Biochemist: The target is a PRC-barrel domain protein from Methanohalophilus: MNGSAPKFLSASTIEKDKVEDLNGEDIGHIEELMIDLDFGTVAYAALSFKDKLFAVPWEALSLKEGEHRFVFHHDRSLLEESEGFDRDNWPLSNERKWLTDVYSKYGFAPYWEK

The starting minibinder is: NNNNKLVTYDIELTVTLPSGREFVYPIEAVAPRMTEAEKQEMIEALKSAGRVIGIKRAGVEPAKVEVEVVEEEQ

Folding the sequences together gives this model.
Amino acid sequence: MNGSAPKFLSASTIEKDKVEDLNGEDIGHIEELMIDLDFGTVAYAALSFKDKLFAVPWEALSLKEGEHRFVFHHDRSLLEESEGFDRDNWPLSNERKWLTDVYSKYGFAPYWEK
Amino acid sequence: NNNNKLVTYDIELTVTLPSGREFVYPIEAVAPRMTEAEKQEMIEALKSAGRVIGIKRAGVEPAKVEVEVVEEEQ
Repeated sequence: MNGSAPKFLSASTIEKDKVEDLNGEDIGHIEELMIDLDFGTVAYAALSFKDKLFAVPWEALSLKEGEHRFVFHHDRSLLEESEGFDRDNWPLSNERKWLTDVYSKYGFAPYWEK
Repeated sequence: NNNNKLVTYDIELTVTLPSGREFVYPIEAVAPRMTEAEKQEMIEALKSAGRVIGIKRAGVEPAKVEVEVVEEEQ
């Protein structure tokens, strides 16, 4: 994408897929998906947890019991120790630097570095 | 010229599974007016992302992925 086109777009979810932790307990739901227009993929899911939103790499979630539930494949303390964000105060538009920190926290290699 | 004027694009990304089930994602973008080439690049990127989303949410390759883009003045 060149200078006038956006690099990231937020896709609203109509179906709010539920998310469970490793113990099978409900921890929240997927609120939105952030799409990276340069790579044609999902940069992160915005997970609603305890009234805050958290950026979660797509790789940290796996499908469970068909098509309506995901498992968060880290201890919930990773979310609890993160600042999170409000819907009205989304992360800044220079997201690549910020996203590098997010991917590192989850232990994943960033998709844009492959 | 008014190349810095922002416009709103209303976008609908629809992912259709082989079963006929659809995942629909409304997207709103506020940006300077895009050229037709820029719109087409965006559409292809959204189609690629839609395929990724469909596989993740449903465990199967989507039957199709469609993107509708409507430009609105604000």

How does it sit on the target?

Structural biologist: All the structures and binding outcomes here are computed, not measured. The binder's second strand runs along target Leu9 to Ile14, with binder Pro26 making a backbone hydrogen bond to target Ser12. The binder's first helix covers target Leu33, Ile35 and Leu37, then brings its Lys56 and Arg57 against target Phe70. Binder Arg21 reaches target Glu15 and His68. Each variant is compared with its parent, the best binder so far.

Biochemist: Are p.Ile11Val, p.Ala29Arg and p.Ala49Gly tolerated together without loss of affinity?

Structural biologist: No, predicted affinity drops sharply, and no reliable pose emerges. In the parent, Ile11 and Ala29 graze target Leu9, while Ala49 nestles against target Ile35 and Thr41. Glycine may loosen the helix, and arginine may suit that leucine poorly, but the effects cannot be separated.

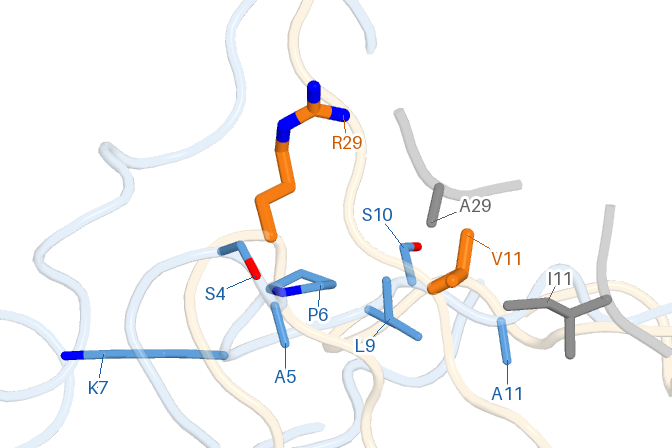
Changes p.Ala29Arg and p.Ile11Val overlaid on the parent's pose near target Pro6 and Leu9, with old side chains gray, new ones orange and target residues blue. Here and below, any dashes link polar atoms that lie close in one sampled model; some don't hold up in repeat predictions, and the text doesn't count them.

Biochemist: If we make p.Arg57Tyr, do we lose affinity?

Structural biologist: No, we are predicted to gain it. The helix's arginine forms salt bridges with target Glu15 and Asp17 and touches Phe70. Tyrosine instead hydrogen-bonds to target Asp17 and rests against both Leu63 and Phe70. A ring tipped with a hydroxyl seems to suit this hydrophobic patch and its polar rim. This variant becomes the parent.

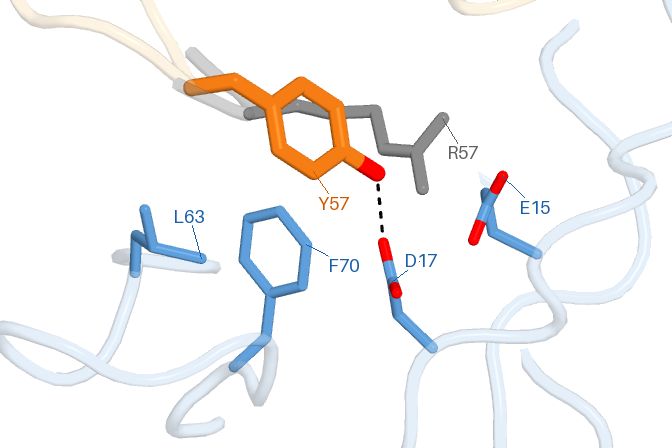
Change p.Arg57Tyr beside target Glu15, Asp17, Leu63 and Phe70.

Biochemist: What is the expected binding outcome of p.Ala31Val?

Structural biologist: Probably greatly diminished binding, with no trustworthy pose. This second-strand alanine only brushes target Pro6, so its contacts explain little. A branched side chain might crowd that spot or disturb the binder's fold.

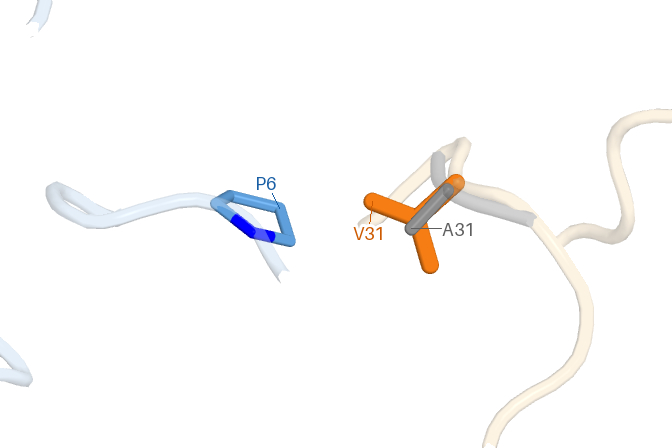
Change p.Ala31Val overlaid on the parent's pose near target Pro6.

Biochemist: I'm curious whether p.Val15Ile, p.Ile27Met and p.Val30Ile leave the target bound more firmly than the parent does.

Structural biologist: No, about as firmly, by prediction. Binder positions 15 and 30 make no lasting target contact, and methionine covers target Leu9 and Ala11 as isoleucine does, suggesting either hydrophobic residue can serve. Nearby contacts shift, and the backbone bond to target Ser12 disappears. The parent stays.

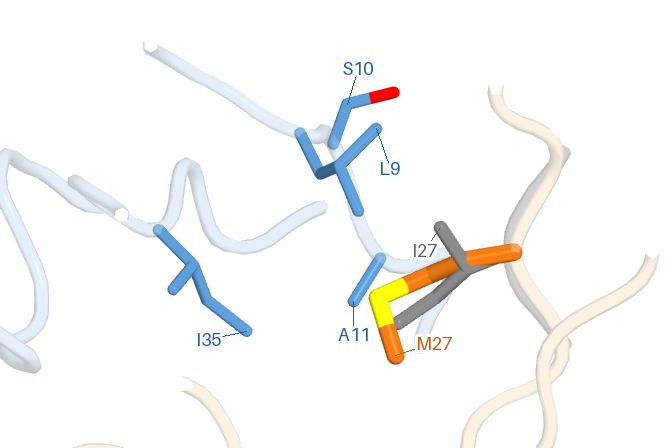
Change p.Ile27Met beside target Leu9, Ala11 and Ile35.

Biochemist: Are p.Ile27Pro, p.Glu28Asp and p.Ala31Gly tolerated without loss of affinity?

Structural biologist: No, much of the predicted affinity is lost, and the binder cannot be placed reliably. All three lie in its second strand. Proline removes a backbone hydrogen-bond donor and glycine adds flexibility, so the stretch facing target Leu9 and Ala11 may lose its shape.

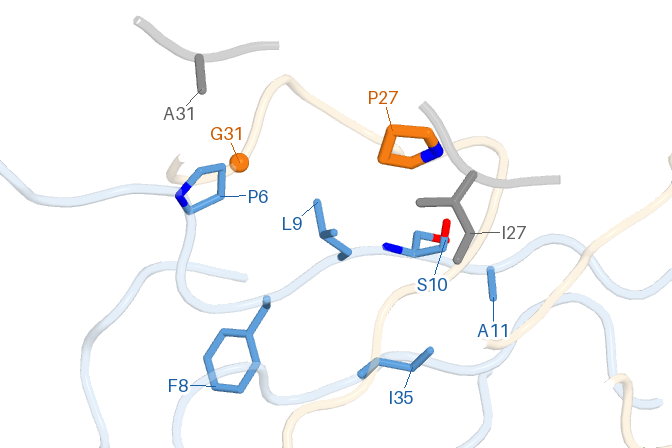
Changes p.Ile27Pro and p.Ala31Gly overlaid on the parent's pose near target Pro6, Leu9 and Ala11.

Biochemist: If we make p.Arg21Ser, p.Ile27Met and p.Lys56Tyr, do we lose affinity?

Structural biologist: Yes, predicted affinity falls steeply, leaving the pose uncertain. The parent's Arg21 bonds to target Glu15 and His68, and its Lys56 to the backbone of target Trp58 and Leu61. Since methionine is tolerated in an earlier variant, I suspect the loss of one or both of these polar anchors.

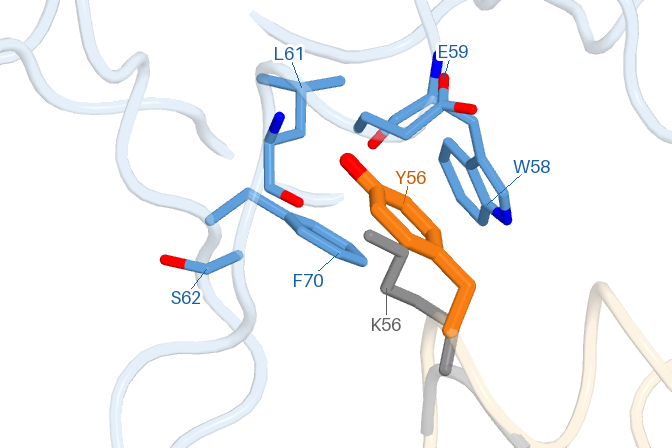
Change p.Lys56Tyr overlaid on the parent's pose near target Trp58, Leu61 and Phe70.

Biochemist: What is the expected outcome of p.Glu41Arg?

Structural biologist: Probably unchanged binding. Neither residue holds a steady target contact from this helix position, which may be why reversing the charge matters little. The change is not kept.

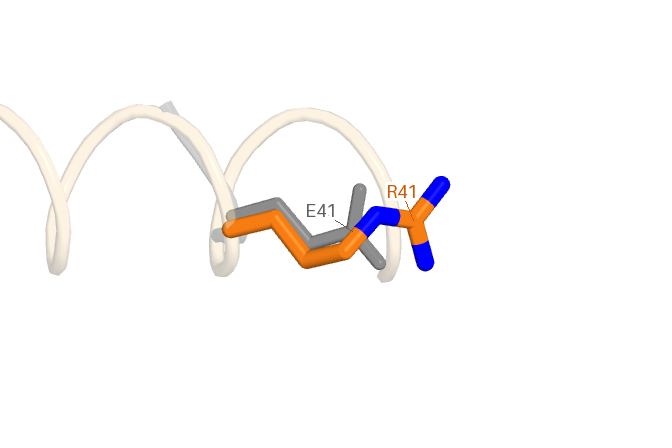
Change p.Glu41Arg, with no target residue close enough to draw.

Biochemist: Do p.Leu13Val, p.Pro26Ser and p.Ala49Leu leave the target bound more firmly?

Structural biologist: No, far less firmly in the prediction, which yields no dependable pose. The parent's Leu13 skims target Ile35, its Pro26 lies against target Ser12 and Ile14, and its Ala49 makes a backbone bond to target Gly40. Leucine could crowd that close approach, though the strand changes may also contribute.

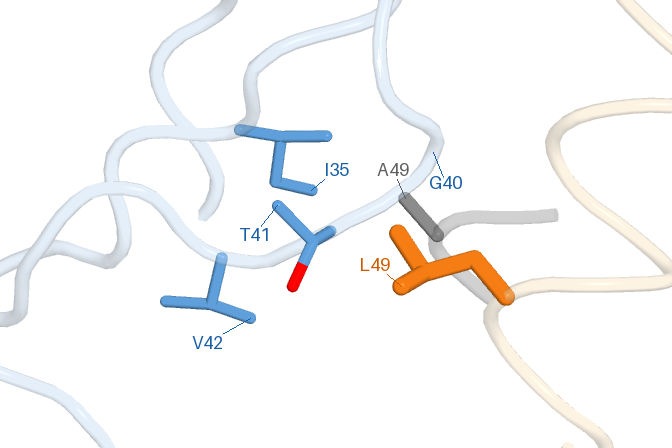
Change p.Ala49Leu beside target Ile35, Gly40 and Thr41.

Biochemist: Is p.Glu28Arg tolerated without loss of affinity?

Structural biologist: Yes, with predicted affinity about unchanged. Either residue only grazes target Leu9 from the second strand, so charge here seems unimportant. The parent stands.

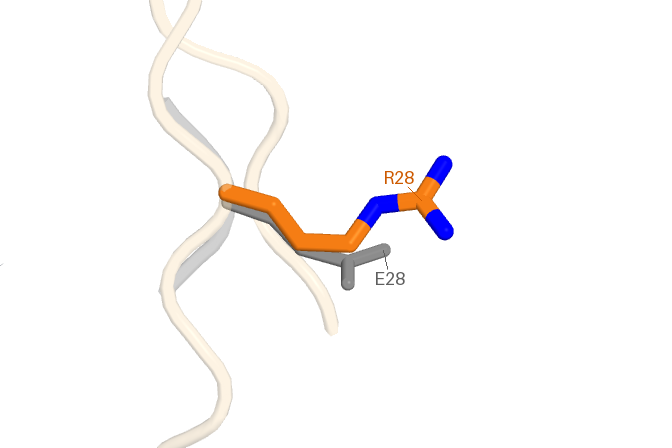
Change p.Glu28Arg, with no target residue near enough to show.

Biochemist: If we make p.Asn1Gln, p.Arg21Glu and p.Ala49Ile, do we lose affinity?

Structural biologist: Yes, modelled affinity falls. Binder position 1 stays out of contact. Glutamate keeps a hydrogen bond to target His68 but forfeits the salt bridge to Glu15, which it may repel. Isoleucine still meets target Ile35 and Thr41 but loses the backbone bond to Gly40. Binder Leu46 also leaves target Ile35, as though added bulk props the helix away.

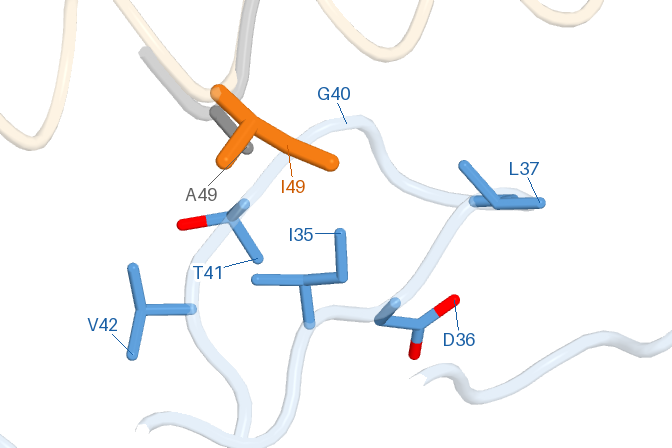
Change p.Ala49Ile beside target Ile35, Gly40 and Thr41.

Biochemist: What should we expect from p.Leu13Gln, p.Arg21Gly and p.Ala45Gly?

Structural biologist: Probably much weaker binding, without a convincing pose. The glycines remove the side chains meeting target Glu15, His68 and Leu37, and may destabilize the binder's strand and helix. Glutamine also brings a polar group near target Ile35. Any of these could be responsible.

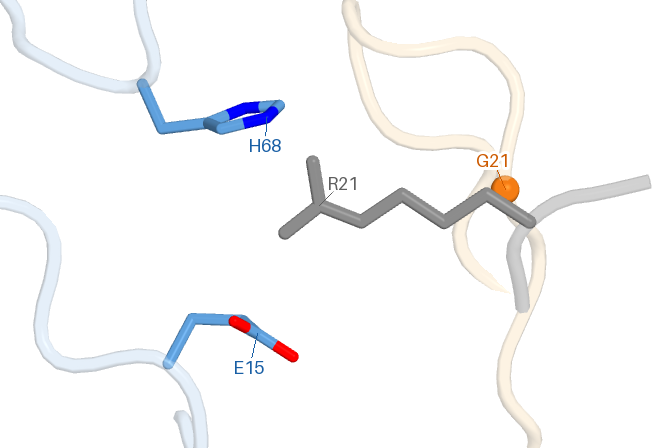
Change p.Arg21Gly overlaid on the parent's pose near target Glu15 and His68.

Biochemist: I wonder whether p.Arg21Tyr, p.Lys56Glu and p.Tyr57Arg give a firmer hold.

Structural biologist: No, a far weaker one is predicted, and the placement is unresolved. Restoring arginine undoes the earlier gain, while tyrosine cannot form a salt bridge with target Glu15. Glutamate cannot donate lysine's hydrogen bonds to the target backbone at Trp58 and Leu61, which plausibly adds to the cost.

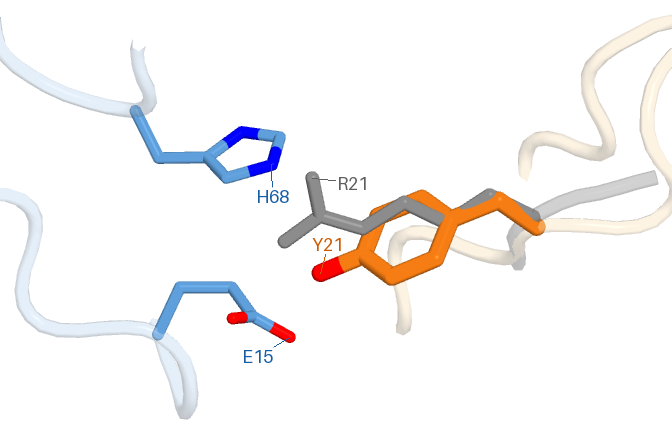
Change p.Arg21Tyr overlaid on the parent's pose near target Glu15 and His68.

Biochemist: Is p.Pro26Phe tolerated without loss of affinity?

Structural biologist: No, on this parent predicted affinity plunges, with no credible pose. Proline fits against target Ser12 and Ile14 and restricts the binder's backbone. Losing that restraint might matter, but there are no reliable new contacts to judge by.

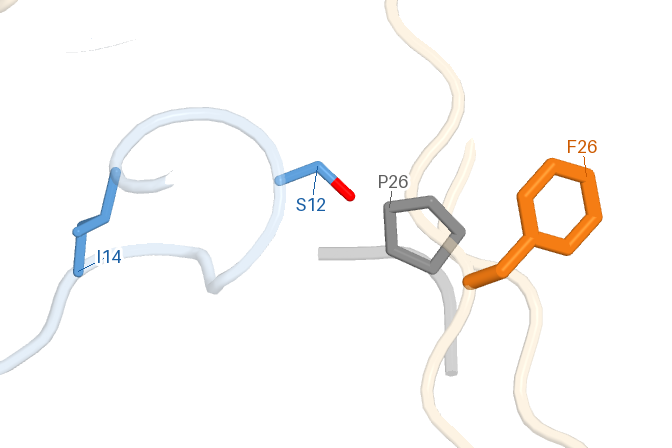
Change p.Pro26Phe beside target Ser12 and Ile14.

Biochemist: If we make p.Ala29Lys, p.Leu46Ser and p.Tyr57Phe, do we lose affinity?

Structural biologist: Yes, a large loss is predicted, and no clear pose remains. Lysine puts a charge where alanine meets target Leu9, serine replaces the leucine covering target Ile35 and Leu37, and phenylalanine lacks a hydroxyl to offer target Asp17. Each is a plausible cause.

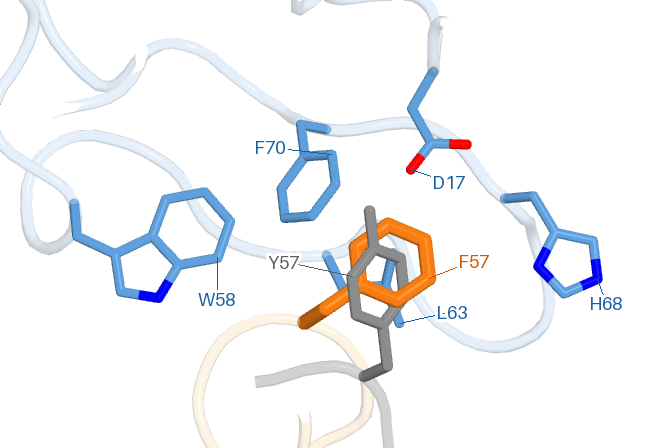
Change p.Tyr57Phe overlaid on the parent's pose near target Asp17, Leu63 and Phe70.

Biochemist: What is the expected outcome of p.Tyr25Phe, p.Ile27Thr and p.Lys56Arg?

Structural biologist: Probably greatly diminished binding. Phenylalanine retains target Thr13 but loses Ala11 and Leu33. Threonine retains target Leu9, trading contact with Ala11 for a hydrogen bond to the Ser10 backbone. Arginine lies against target Trp58 and Glu59, without lysine's backbone bonds or its contact with Phe70. Together, these modest substitutions appear to erode both strand and helix contacts.

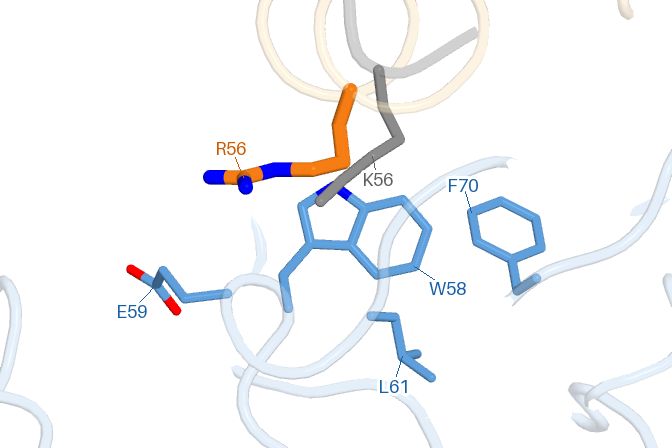
Change p.Lys56Arg beside target Trp58, Glu59, Leu61 and Phe70.

Biochemist: Do p.Pro26Phe, p.Glu41Arg and p.Glu61Pro leave the target bound more firmly than the parent does?

Structural biologist: Yes, more firmly, according to the prediction. Phenylalanine keeps proline's backbone bond to target Ser12 and its contact with Ile14, and its backbone adds another hydrogen bond to Ser12. Binder positions 41 and 61 make no steady target contact, and binder Arg21 loses its salt bridge.

Alone, p.Pro26Phe is strongly unfavorable and p.Glu41Arg neutral, so context matters. Proline might stiffen the binder's loop at 61, but the contacts do not explain the reversal. All three changes pass into the new parent.

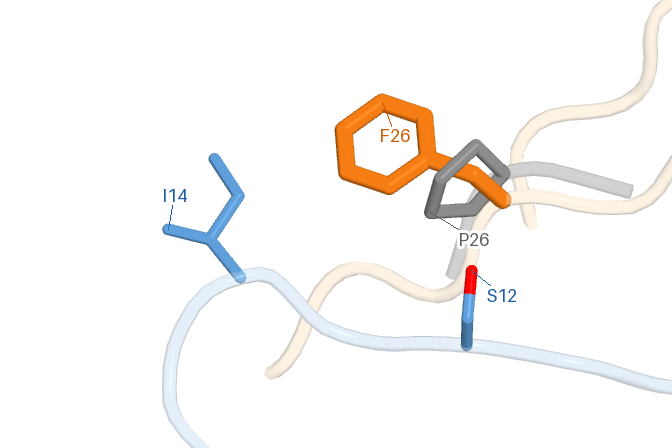
Change p.Pro26Phe beside target Ser12 and Ile14.

Biochemist: Is p.Ala45Met tolerated without loss of affinity?

Structural biologist: No, predicted affinity is far lower, and the binder finds no settled pose. This helix alanine sits against target Leu37, where methionine probably lacks room.

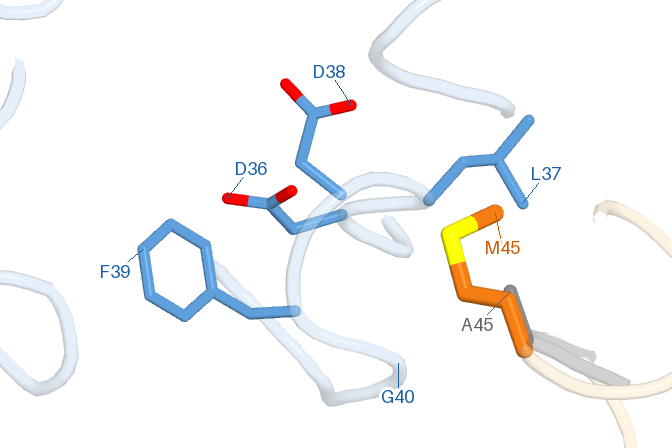
Change p.Ala45Met overlaid on the parent's pose near target Leu37, Phe39 and Gly40.

Biochemist: Which design comes out best overall?

Structural biologist: The one carrying p.Pro26Phe, p.Glu41Arg, p.Arg57Tyr and p.Glu61Pro, predicted to bind far better than the start, with a confidently modelled interface: NNNNKLVTYDIELTVTLPSGREFVYFIEAVAPRMTEAEKQRMIEALKSAGRVIGIKYAGVPPAKVEVEVVEEEQ

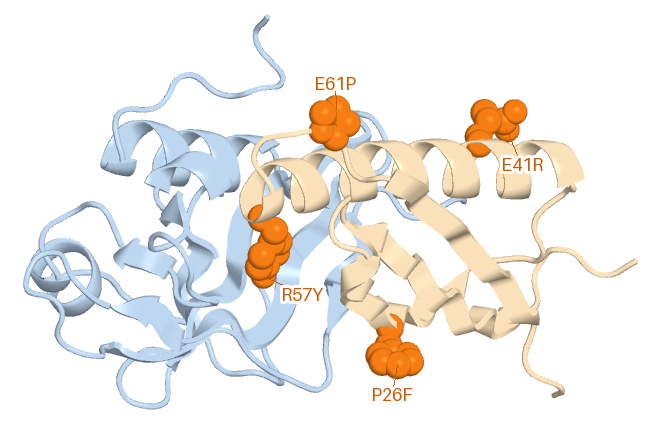
The whole final complex, with the target pale blue, the binder pale orange and side chains differing from the start as orange spheres.

Biochemist: So what does this target want from a binder?

Structural biologist: The predictions favor a strand that bonds to target Ser12 through the backbone at binder position 26. Beside it, binder Tyr25 and a hydrophobic residue at 27, isoleucine or methionine, cover target Leu9, Ala11 and Leu33. Binder Phe26 is favored only alongside its two companion changes.

On the binder's helix, they favor small alanines at 45 and 49, with hydrophobic Leu46 and Ile53 over the patch around target Ile35. Binder Lys56 supplies hydrogen bonds to the target backbone, and binder Arg21 engages target His68. Binder Tyr57, the only gain isolated to one change, spans target Asp17, Leu63 and Phe70.

Charge can vary at binder positions 28 and 41, but the predictions argue against added bulk at 31 or 45. Less certainly, because those changes come in groups, they disfavor bulk at 49, polar residues at 27 or 46, long charged ones at 29, replacing Arg21 or Lys56, and new glycines along the interface.